Substitutions in a minibinder against a Rhipicephalus caspase p20 domain protein

The binder covers an exposed strand and the neighbouring helices and loops of a caspase family p20 domain-containing protein from the tick Rhipicephalus. All structures and effects described here come from computation, not from experiment.

Target: MRIFAGRPAPNYPVLPTALEDEEYRMTHPKRGKCVIFNNRFFAPHTKLSERRGTDLDADNLYYRFCGLGFESVIHHNFSRKEMLEELERLGQQNYQDDDCFVCCILTHGDRDVLYATDGKFPVDSVMDPFRGDVCPTLLGKPKLFFIQAACQ

Starting binder (63 residues): MKEYIIKFYVEEDDDDDDDDDDDDFLIIMMNNNKEIFFREATNIVRQISKKKKFKIYYEVEEE

Backbone model:
């Protein structure tokens, strides 16, 4: 594996992945939640094109994660306010009984920003509600954010 | 407790997608283990994109 674009090589050894050599540890009653934000249509003032094909991608992710045992949901065409409020709400939930958390976002983006249907927000706004000091019941549990967007 | 944020920047390598909805991917993992799950990120991208080659870059942020 090669790393380019000014990003360093791994700072520590790449071991056989825990996922390859063992299943994710299912030590809790629930696998976790998978929340999918799927944005296809954007307000005219954004000048962003319709993301044709994204509905199929969202459905594929939904069924994939359901098959892995996740409680999955798709949110379609959320505004900036709706996306940020839903992320905040999710960060306030109790995950004591969950193994992990997954959030997928299918939208337009640039370096360090993502677009909702009517405006942009920082990529870090996605993770911030789930940091350990904000969401302690996910502390030490895997949190995966899959983001499909043009990043520069 | 200390957590790490690992960002994987995934660029498609082998198609003519200037106007395609197959955009670049960003995968972010938050975990208390420094190990990088690069193979899992690649597997997720392959399951979604199919038939595409990828270049993956990453950076690590300590909380």
């Amino acid at each position: 594996m090669r790393i380019f674009a000014g990003r360093p090589a791994p700072n520590y050894p790449v071991l056989p992945t825990a996922l390859e050599d063992e299943e994710y540890r299912m030590t809790h009653p629930k696998r976790g939640k998978c929340v999918i934000f799927n944005n296809r249509f954007f307000a005219p003032h954004t000048k962003l094109s319709e993301r044709r094909g994204t509905d199929l991608d969202a459905d594929n992710l939904y069924y994939r994660f359901c098959g892995l045992g996740f409680e999955s949901v798709i949110h379609h065409n959320f505004s900036r306010k709706e996306m940020l409020e839903e992320l905040e709400r999710l960060g306030q939930q109790n995950y004591q009984d969950d193994d992990c958390f997954v959030c997928c976002i299918l939208t337009h983006g640039d370096r360090d920003v993502l677009y909702a249907t009517d405006g942009k927000f920082p990529v870090d706004s996605v993770m911030d509600p789930f940091r350990g000091d904000v969401c302690p019941t996910l502390l030490g549990k895997p949190k995966l954010f899959f983001i499909q967007a043009a990043c520069q | 407790m200390k957590e790490y944020i690992i960002k994987f920047y995934v660029e498609e390598d082998d198609d003519d997608d200037d106007d395609d909805d197959d955009d670049d991917f960003l995968i972010i993992m938050m975990n208390n283990n420094k190990e990088i799950f690069f193979r899992e990120a690649t597997n997720i991208v392959r399951q979604i994109s199919k038939k595409k080659k990828f270049k993956i870059y990453y950076e690590v942020e300590e909380e």

The binder's second strand pairs through backbone hydrogen bonds with the target segment from Lys143 to Ala149. Its side chains cover target Met127 and Phe145 on one face of the sheet and, together with the binder's helix, Phe146 on the other. Substitutions always refer to the binder. Each variant is built on and compared with the current lead, initially the starting design.

1. F25T+I44T alters binder Phe25, a second-strand residue lying against target Phe146 and Gln148, and Ile44, which reaches Phe146 from the helix. The modelled interaction gets weaker. In a shifted pose, Thr25 keeps only Phe146 and Thr44 has no stable contact. Two small polar side chains probably cover this aromatic ring less well.

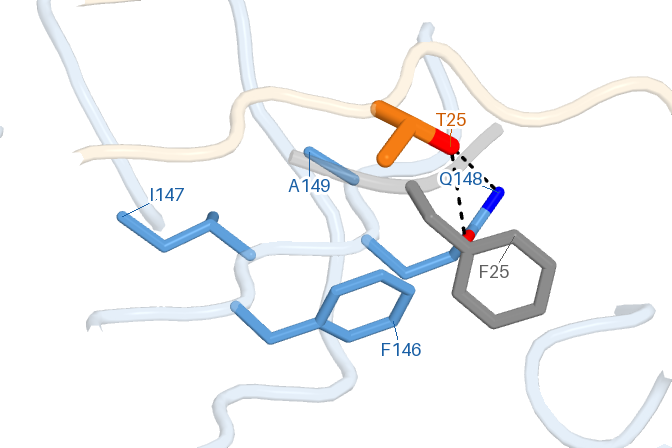
F25T near target Phe146, Ile147, Gln148 and Ala149, with the old side chain gray, the new one orange and target residues blue. Only one of the repeated predictions is pictured each time, with dashes for its possible hydrogen bonds; some don't hold up in repeat predictions, and the text doesn't count them.

2. E3S+K7N replaces two charged binder residues. Glu3, in the N-terminal loop, touches target Leu139, hydrogen-bonds to the Gly140 backbone and forms a salt bridge with Lys143, while first-strand Lys7 pairs with target Asp124. Predicted affinity is much lower, and no reliable pose emerges. Neither neutral replacement can form a salt bridge, a plausible cause, although their effects cannot be separated.

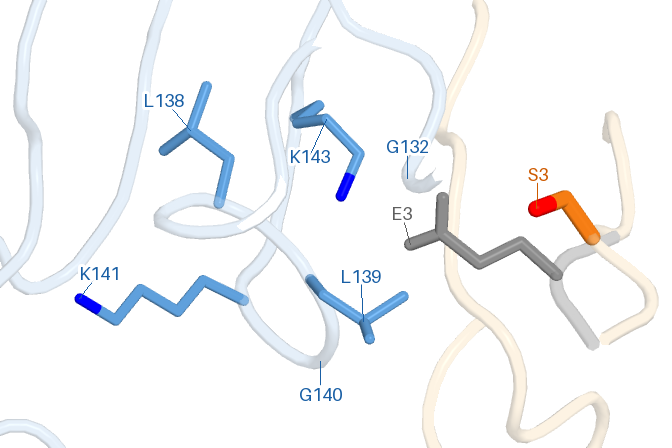
E3S with target Gly132, Leu139, Gly140 and Lys143.

3. R39K changes a helix residue that only grazes target Thr17. The substitution is predicted to be neutral and is not kept. The pose shifts and Lys39 brushes target Glu20, suggesting a peripheral site where either positive side chain serves.

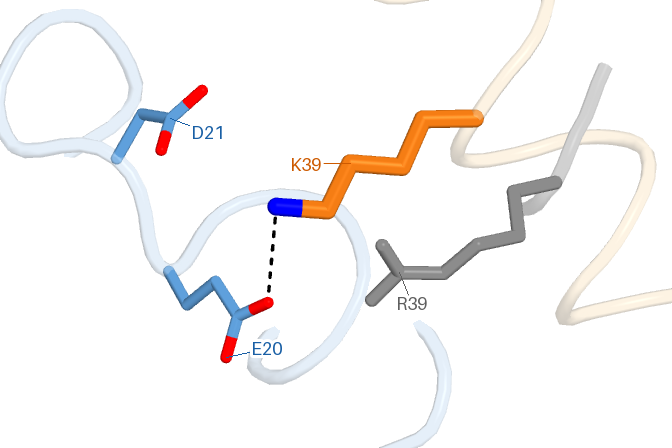
R39K near target Glu20 and Asp21, with the old binder superimposed on the new pose.

4. I28F+I36F puts aromatic rings in place of binder Ile28, which sits in the pairing strand against target Met127 and Phe145, and loop residue Ile36, which scarcely reaches target Tyr12. The modelled interface deteriorates sharply, leaving no dependable pose. Crowding at position 28 is possible, but the second ring may also contribute.

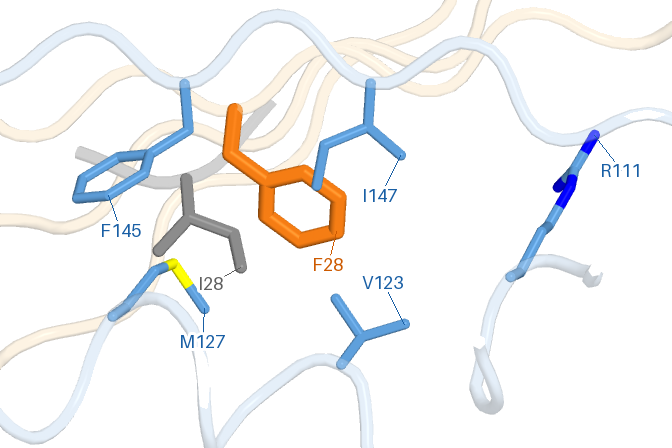
I28F with target Val123, Met127, Phe145 and Ile147.

5. Y9L replaces a first-strand tyrosine that has no persistent contact with the target. It is predicted to be strongly deleterious, and the binder cannot be placed with confidence. The contacts do not explain this; the tyrosine may support the binder's own sheet.

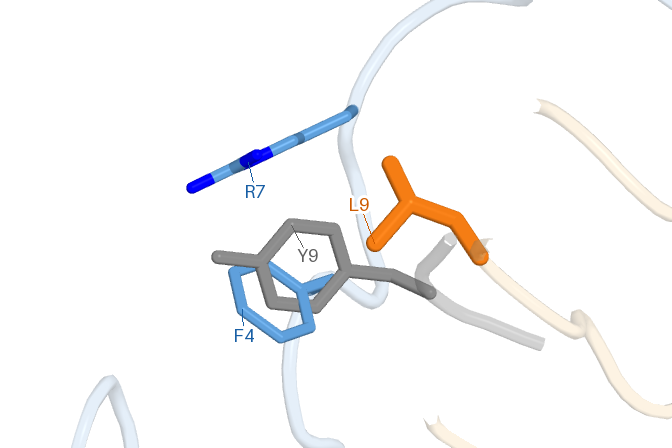
Y9L near target Phe4 and Arg7.

6. L26M+I27A changes adjacent residues of the pairing strand. Binder Leu26 makes backbone and side-chain contact with target Ile147, and Ile27 rests on Phe146. The modelled interaction gets far weaker, with no trustworthy pose. Alanine offers less nonpolar surface and favors strands less than isoleucine, while methionine is more flexible than leucine, so either could be responsible.

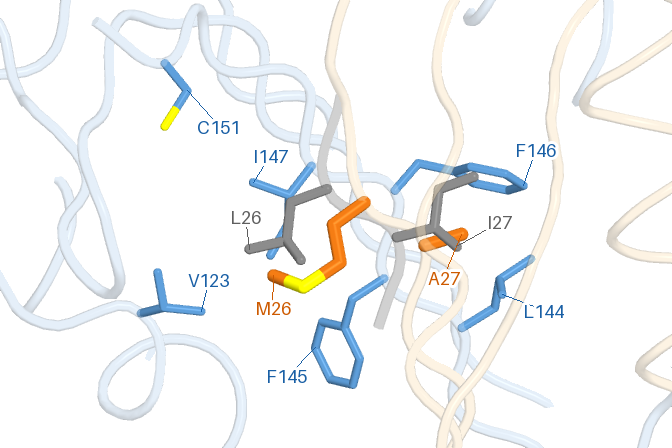
L26M+I27A with target Leu144, Phe145, Phe146 and Ile147.

7. Y9D+D24I again replaces binder Tyr9, which lacks a stable target contact, along with Asp24, whose backbone pairs with target Ala149. Predicted affinity is lower, and the pose is uncertain. Isoleucine can make the same backbone bonds, so the contacts offer no clear cause, though losing Tyr9 was also unfavorable in variant 5.

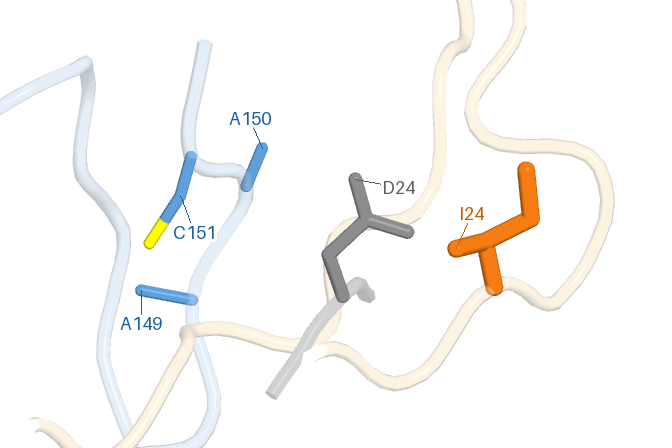
D24I near target Ala149, Ala150 and Cys151, with the variant superimposed on the earlier pose.

8. E3D shortens the binder's acidic residue that contacts target Leu139, Gly140 and Lys143. The modelled interface improves, and this variant becomes the current lead. Asp3 retains all three interactions. As the pose shifts, binder Lys7 gains contact with target Met127, binder Tyr9 with target Phe4, and binder Glu63 with the target Gly132 backbone. The shorter side chain may let the binder settle more closely.

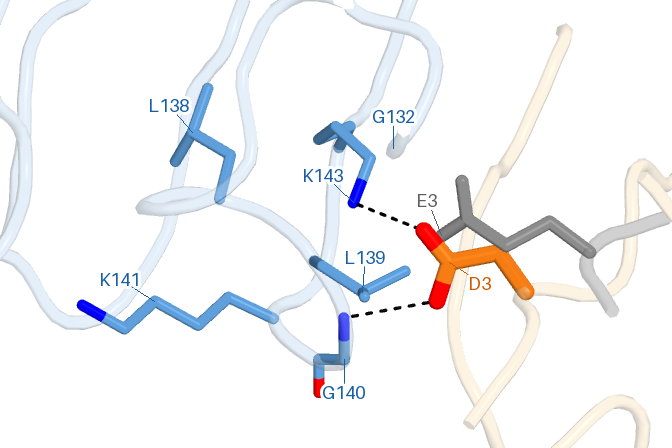
E3D with target Gly132, Leu139, Gly140 and Lys143.

9. M29V+N33T alters binder Met29, which lies on target Leu144 from the pairing strand, and Asn33, a loop residue without a stable target contact. Predicted affinity is higher, and both substitutions are carried forward. Val29 only skims target Lys143 and Leu144, and Thr33 stays clear. In the binder's helix, Gln47 gains a hydrogen bond to the target Asn60 backbone and Ile48 reaches Asp57, while Ile44 loses Leu144. Valine's preference for strands might help, but neither substitution is tested alone.

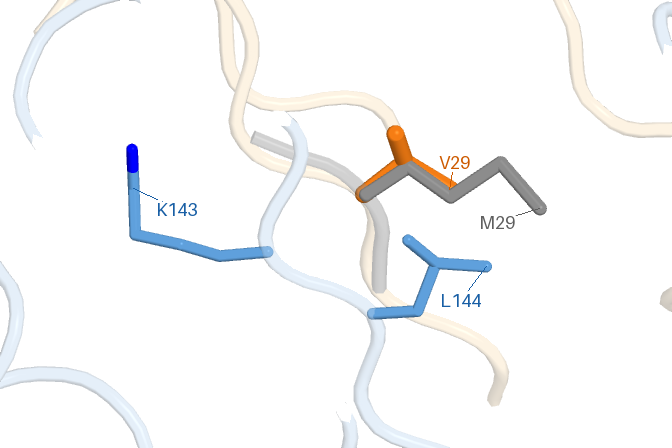
M29V with target Lys143 and Leu144.

10. F37A removes a binder loop ring that lies against target Thr17 and Pro142. The modelled interaction gets weaker. Ala37 makes no lasting contact, the pose moves, and binder Asn32 and Gln47 lose hydrogen bonds to the target backbone. A methyl group is probably too short for this site.

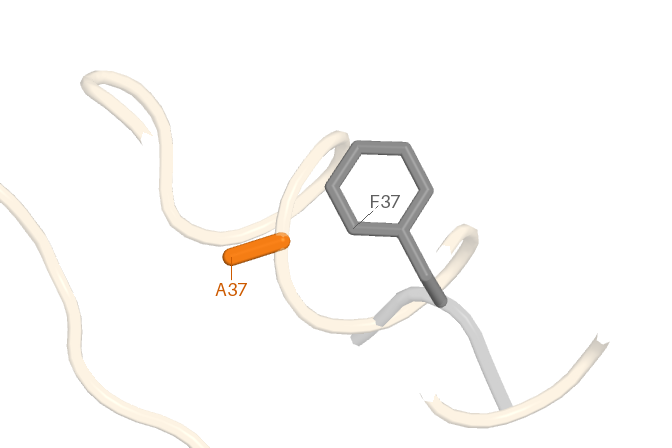
F37A, with the old binder superimposed on the new pose and no target residue near enough to draw.

11. M30I changes a pairing-strand residue that contacts target Arg131, Lys143 and Phe145. Predicted affinity is markedly lower. Ile30 keeps Lys143, including the backbone bond, and Phe145, but touches Met127 instead of Arg131. Binder Lys7 and Tyr57 lose target Met127 and Phe4, respectively. Methionine's long, unbranched chain seems to fit where an equally nonpolar branched one does not.

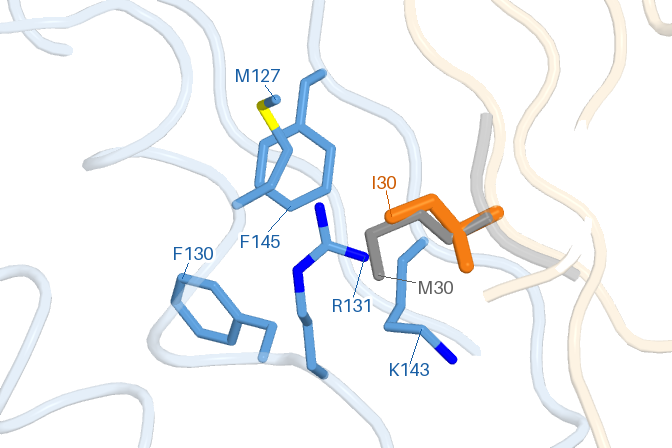
M30I with target Met127, Arg131, Lys143 and Phe145.

12. D3G+E40S removes two binder carboxylates. Asp3 engages target Leu139, Gly140 and Lys143; Glu40, in the helix, touches target Ala18 and pairs with Arg64 but lies near the like-charged Glu20. The combination is predicted to be deleterious. Gly3 holds none of those contacts, and Ser40 merely brushes Ala18 and Leu19. Lost packing and salt bridges probably outweigh any relief of repulsion.

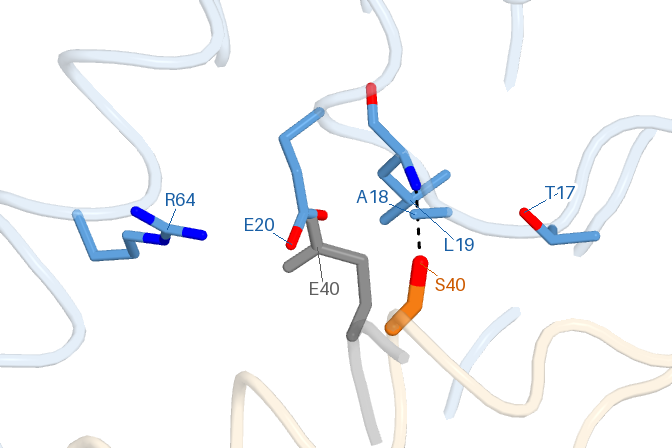
E40S with target Ala18, Leu19, Glu20 and Arg64.

13. F37R puts a positive charge in place of the binder ring that contacts target Thr17 and Pro142. The modelled interaction gets stronger, making this the current lead. Arg37 only lightly touches target Glu23, while binder Asp24 gains contacts with target Ile3 and Phe4, and binder Tyr57 loses Phe4. Taken with F37A, this suggests that length matters more than aromaticity, and that positive charge may suit this acidic loop.

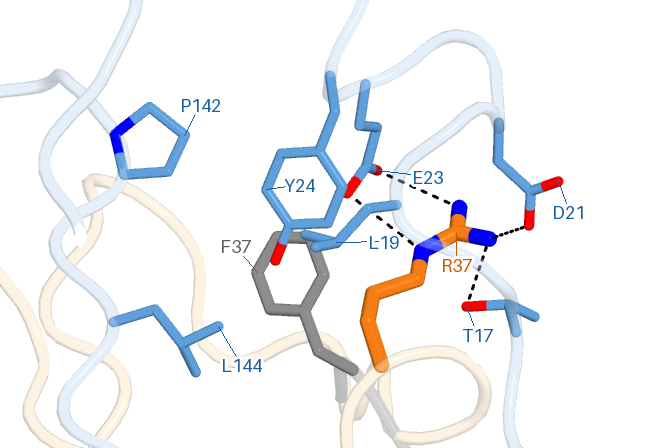
F37R with target Thr17, Asp21, Glu23, Tyr24 and Pro142.

14. Y9W+I28F enlarges binder Tyr9, now resting on target Phe4, and Ile28, which contacts target Met127 and Phe145. The modelled interface deteriorates severely, and no credible pose is found. Both variants containing Phe28 behave this way, consistent with crowding, but replacing Tyr9 alone did the same in variant 5.

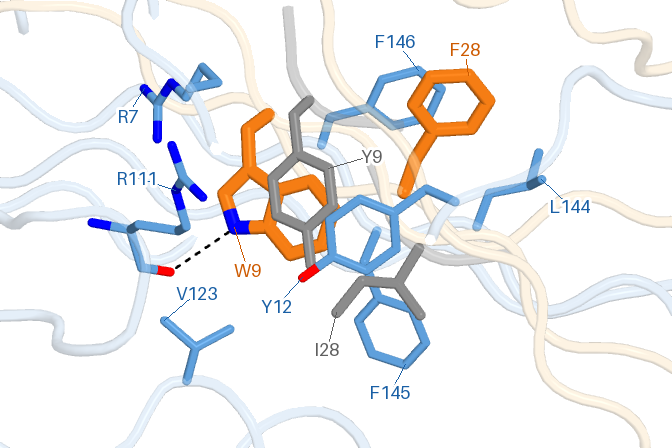
Y9W+I28F with target Arg7, Tyr12, Val123 and Phe145.

15. E63M replaces the binder's C-terminal glutamate, which lies against target Arg131 and hydrogen-bonds to the Gly132 backbone. Predicted affinity is much lower. Met63 keeps the Arg131 contact but loses the hydrogen bond, and binder Glu11, Asp24 and Leu26 lose contacts with the target's N-terminus. The carboxylate probably anchors this end in a way that nonpolar packing cannot.

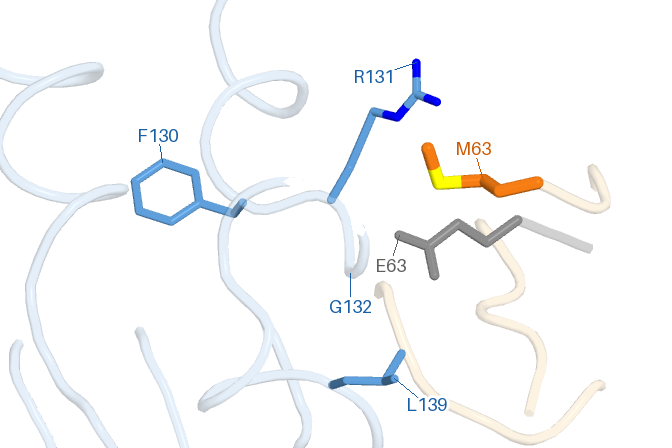
E63M with target Phe130, Arg131, Gly132 and Leu139.

16. I36L+E40M alters binder Ile36, now without a stable target contact, and Glu40, which in the current lead rests on target Leu19. The pair is predicted to be beneficial and is retained. Leu36 grazes target Thr17, and Met40 spans Leu19 and Leu144. A long nonpolar chain plausibly suits these two leucines better than a charged or short one, though Leu36 may share the credit.

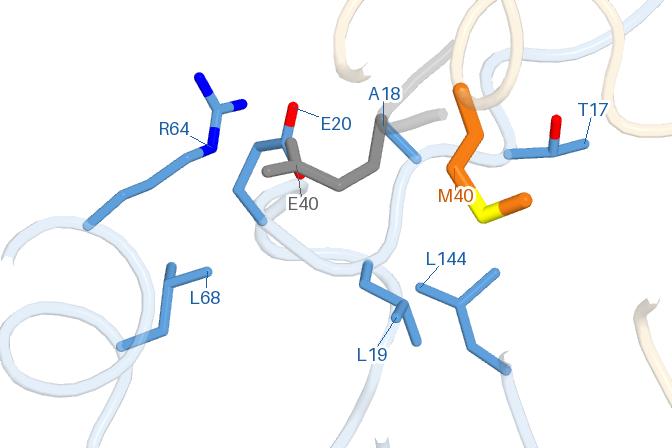
E40M with target Leu19, Glu20, Arg64 and Leu144.

17. I44A+Q47F changes two residues of the binder's helix: Ile44 contacts target Phe65 and Phe146, and Gln47 hydrogen-bonds to Arg64. The modelled interaction gets substantially weaker. Ala44 keeps only Phe146, Phe47 lies against Arg64 without the hydrogen bond, and binder Met40 trades target Leu19 for Tyr24. Reduced packing and the lost polar contact could both contribute.

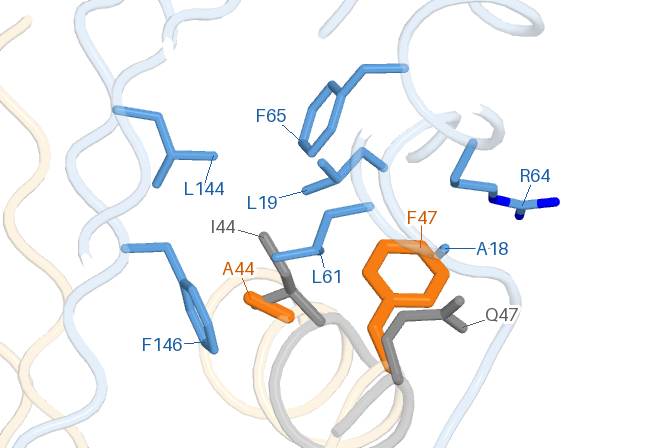
I44A+Q47F with target Arg64, Phe65, Leu144 and Phe146.

The best design is variant 16, which carries E3D+M29V+N33T+I36L+F37R+E40M. Its predicted affinity is far higher than that of the starting design, and its interface is modelled with confidence.

Final binder: MKDYIIKFYVEEDDDDDDDDDDDDFLIIVMNNTKELRFRMATNIVRQISKKKKFKIYYEVEEE

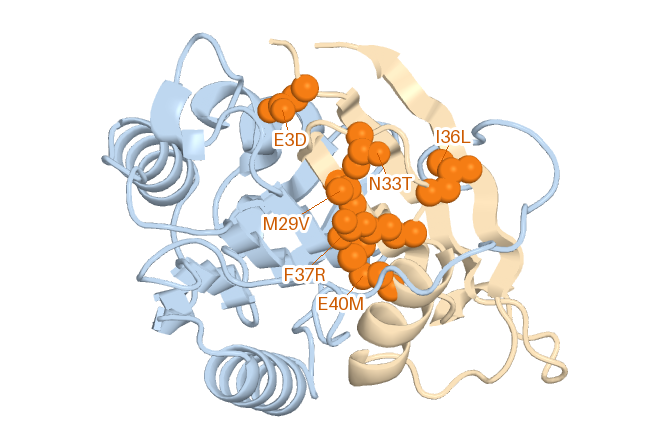
The final complex, with the target pale blue, the binder pale orange and side chains that differ from the start as orange spheres.

The predictions favor a binder that pairs with the target's exposed strand through positions 24, 26, 28 and 30 and covers both faces with nonpolar side chains. Binder Leu26, Ile28 and Met30 meet target Ile147, Phe145 and Met127, while binder Phe25, Ile27, Ile44 and Ile48 surround Phe146. Binder Met40 bridges target Leu19 and Leu144, and a long residue at position 37, best arginine among those tried, reaches target Thr17 and Tyr24 in the final model.

Around this core, the models favor specific polar partners: binder Asp3 for target Lys143 and Gly140, Lys7 for Asp124, Gln47 for Arg64, and Glu63 for the Gly132 backbone. They also favor keeping binder Tyr9, while position 39 accepts arginine or lysine. The clearest substitutions to avoid are leucine at 9, alanine at 37, isoleucine at 30 and methionine at 63. On evidence from paired substitutions only, the predictions also argue against smaller side chains around target Phe146, phenylalanine at binder position 28, and removing the charges at positions 3 and 7.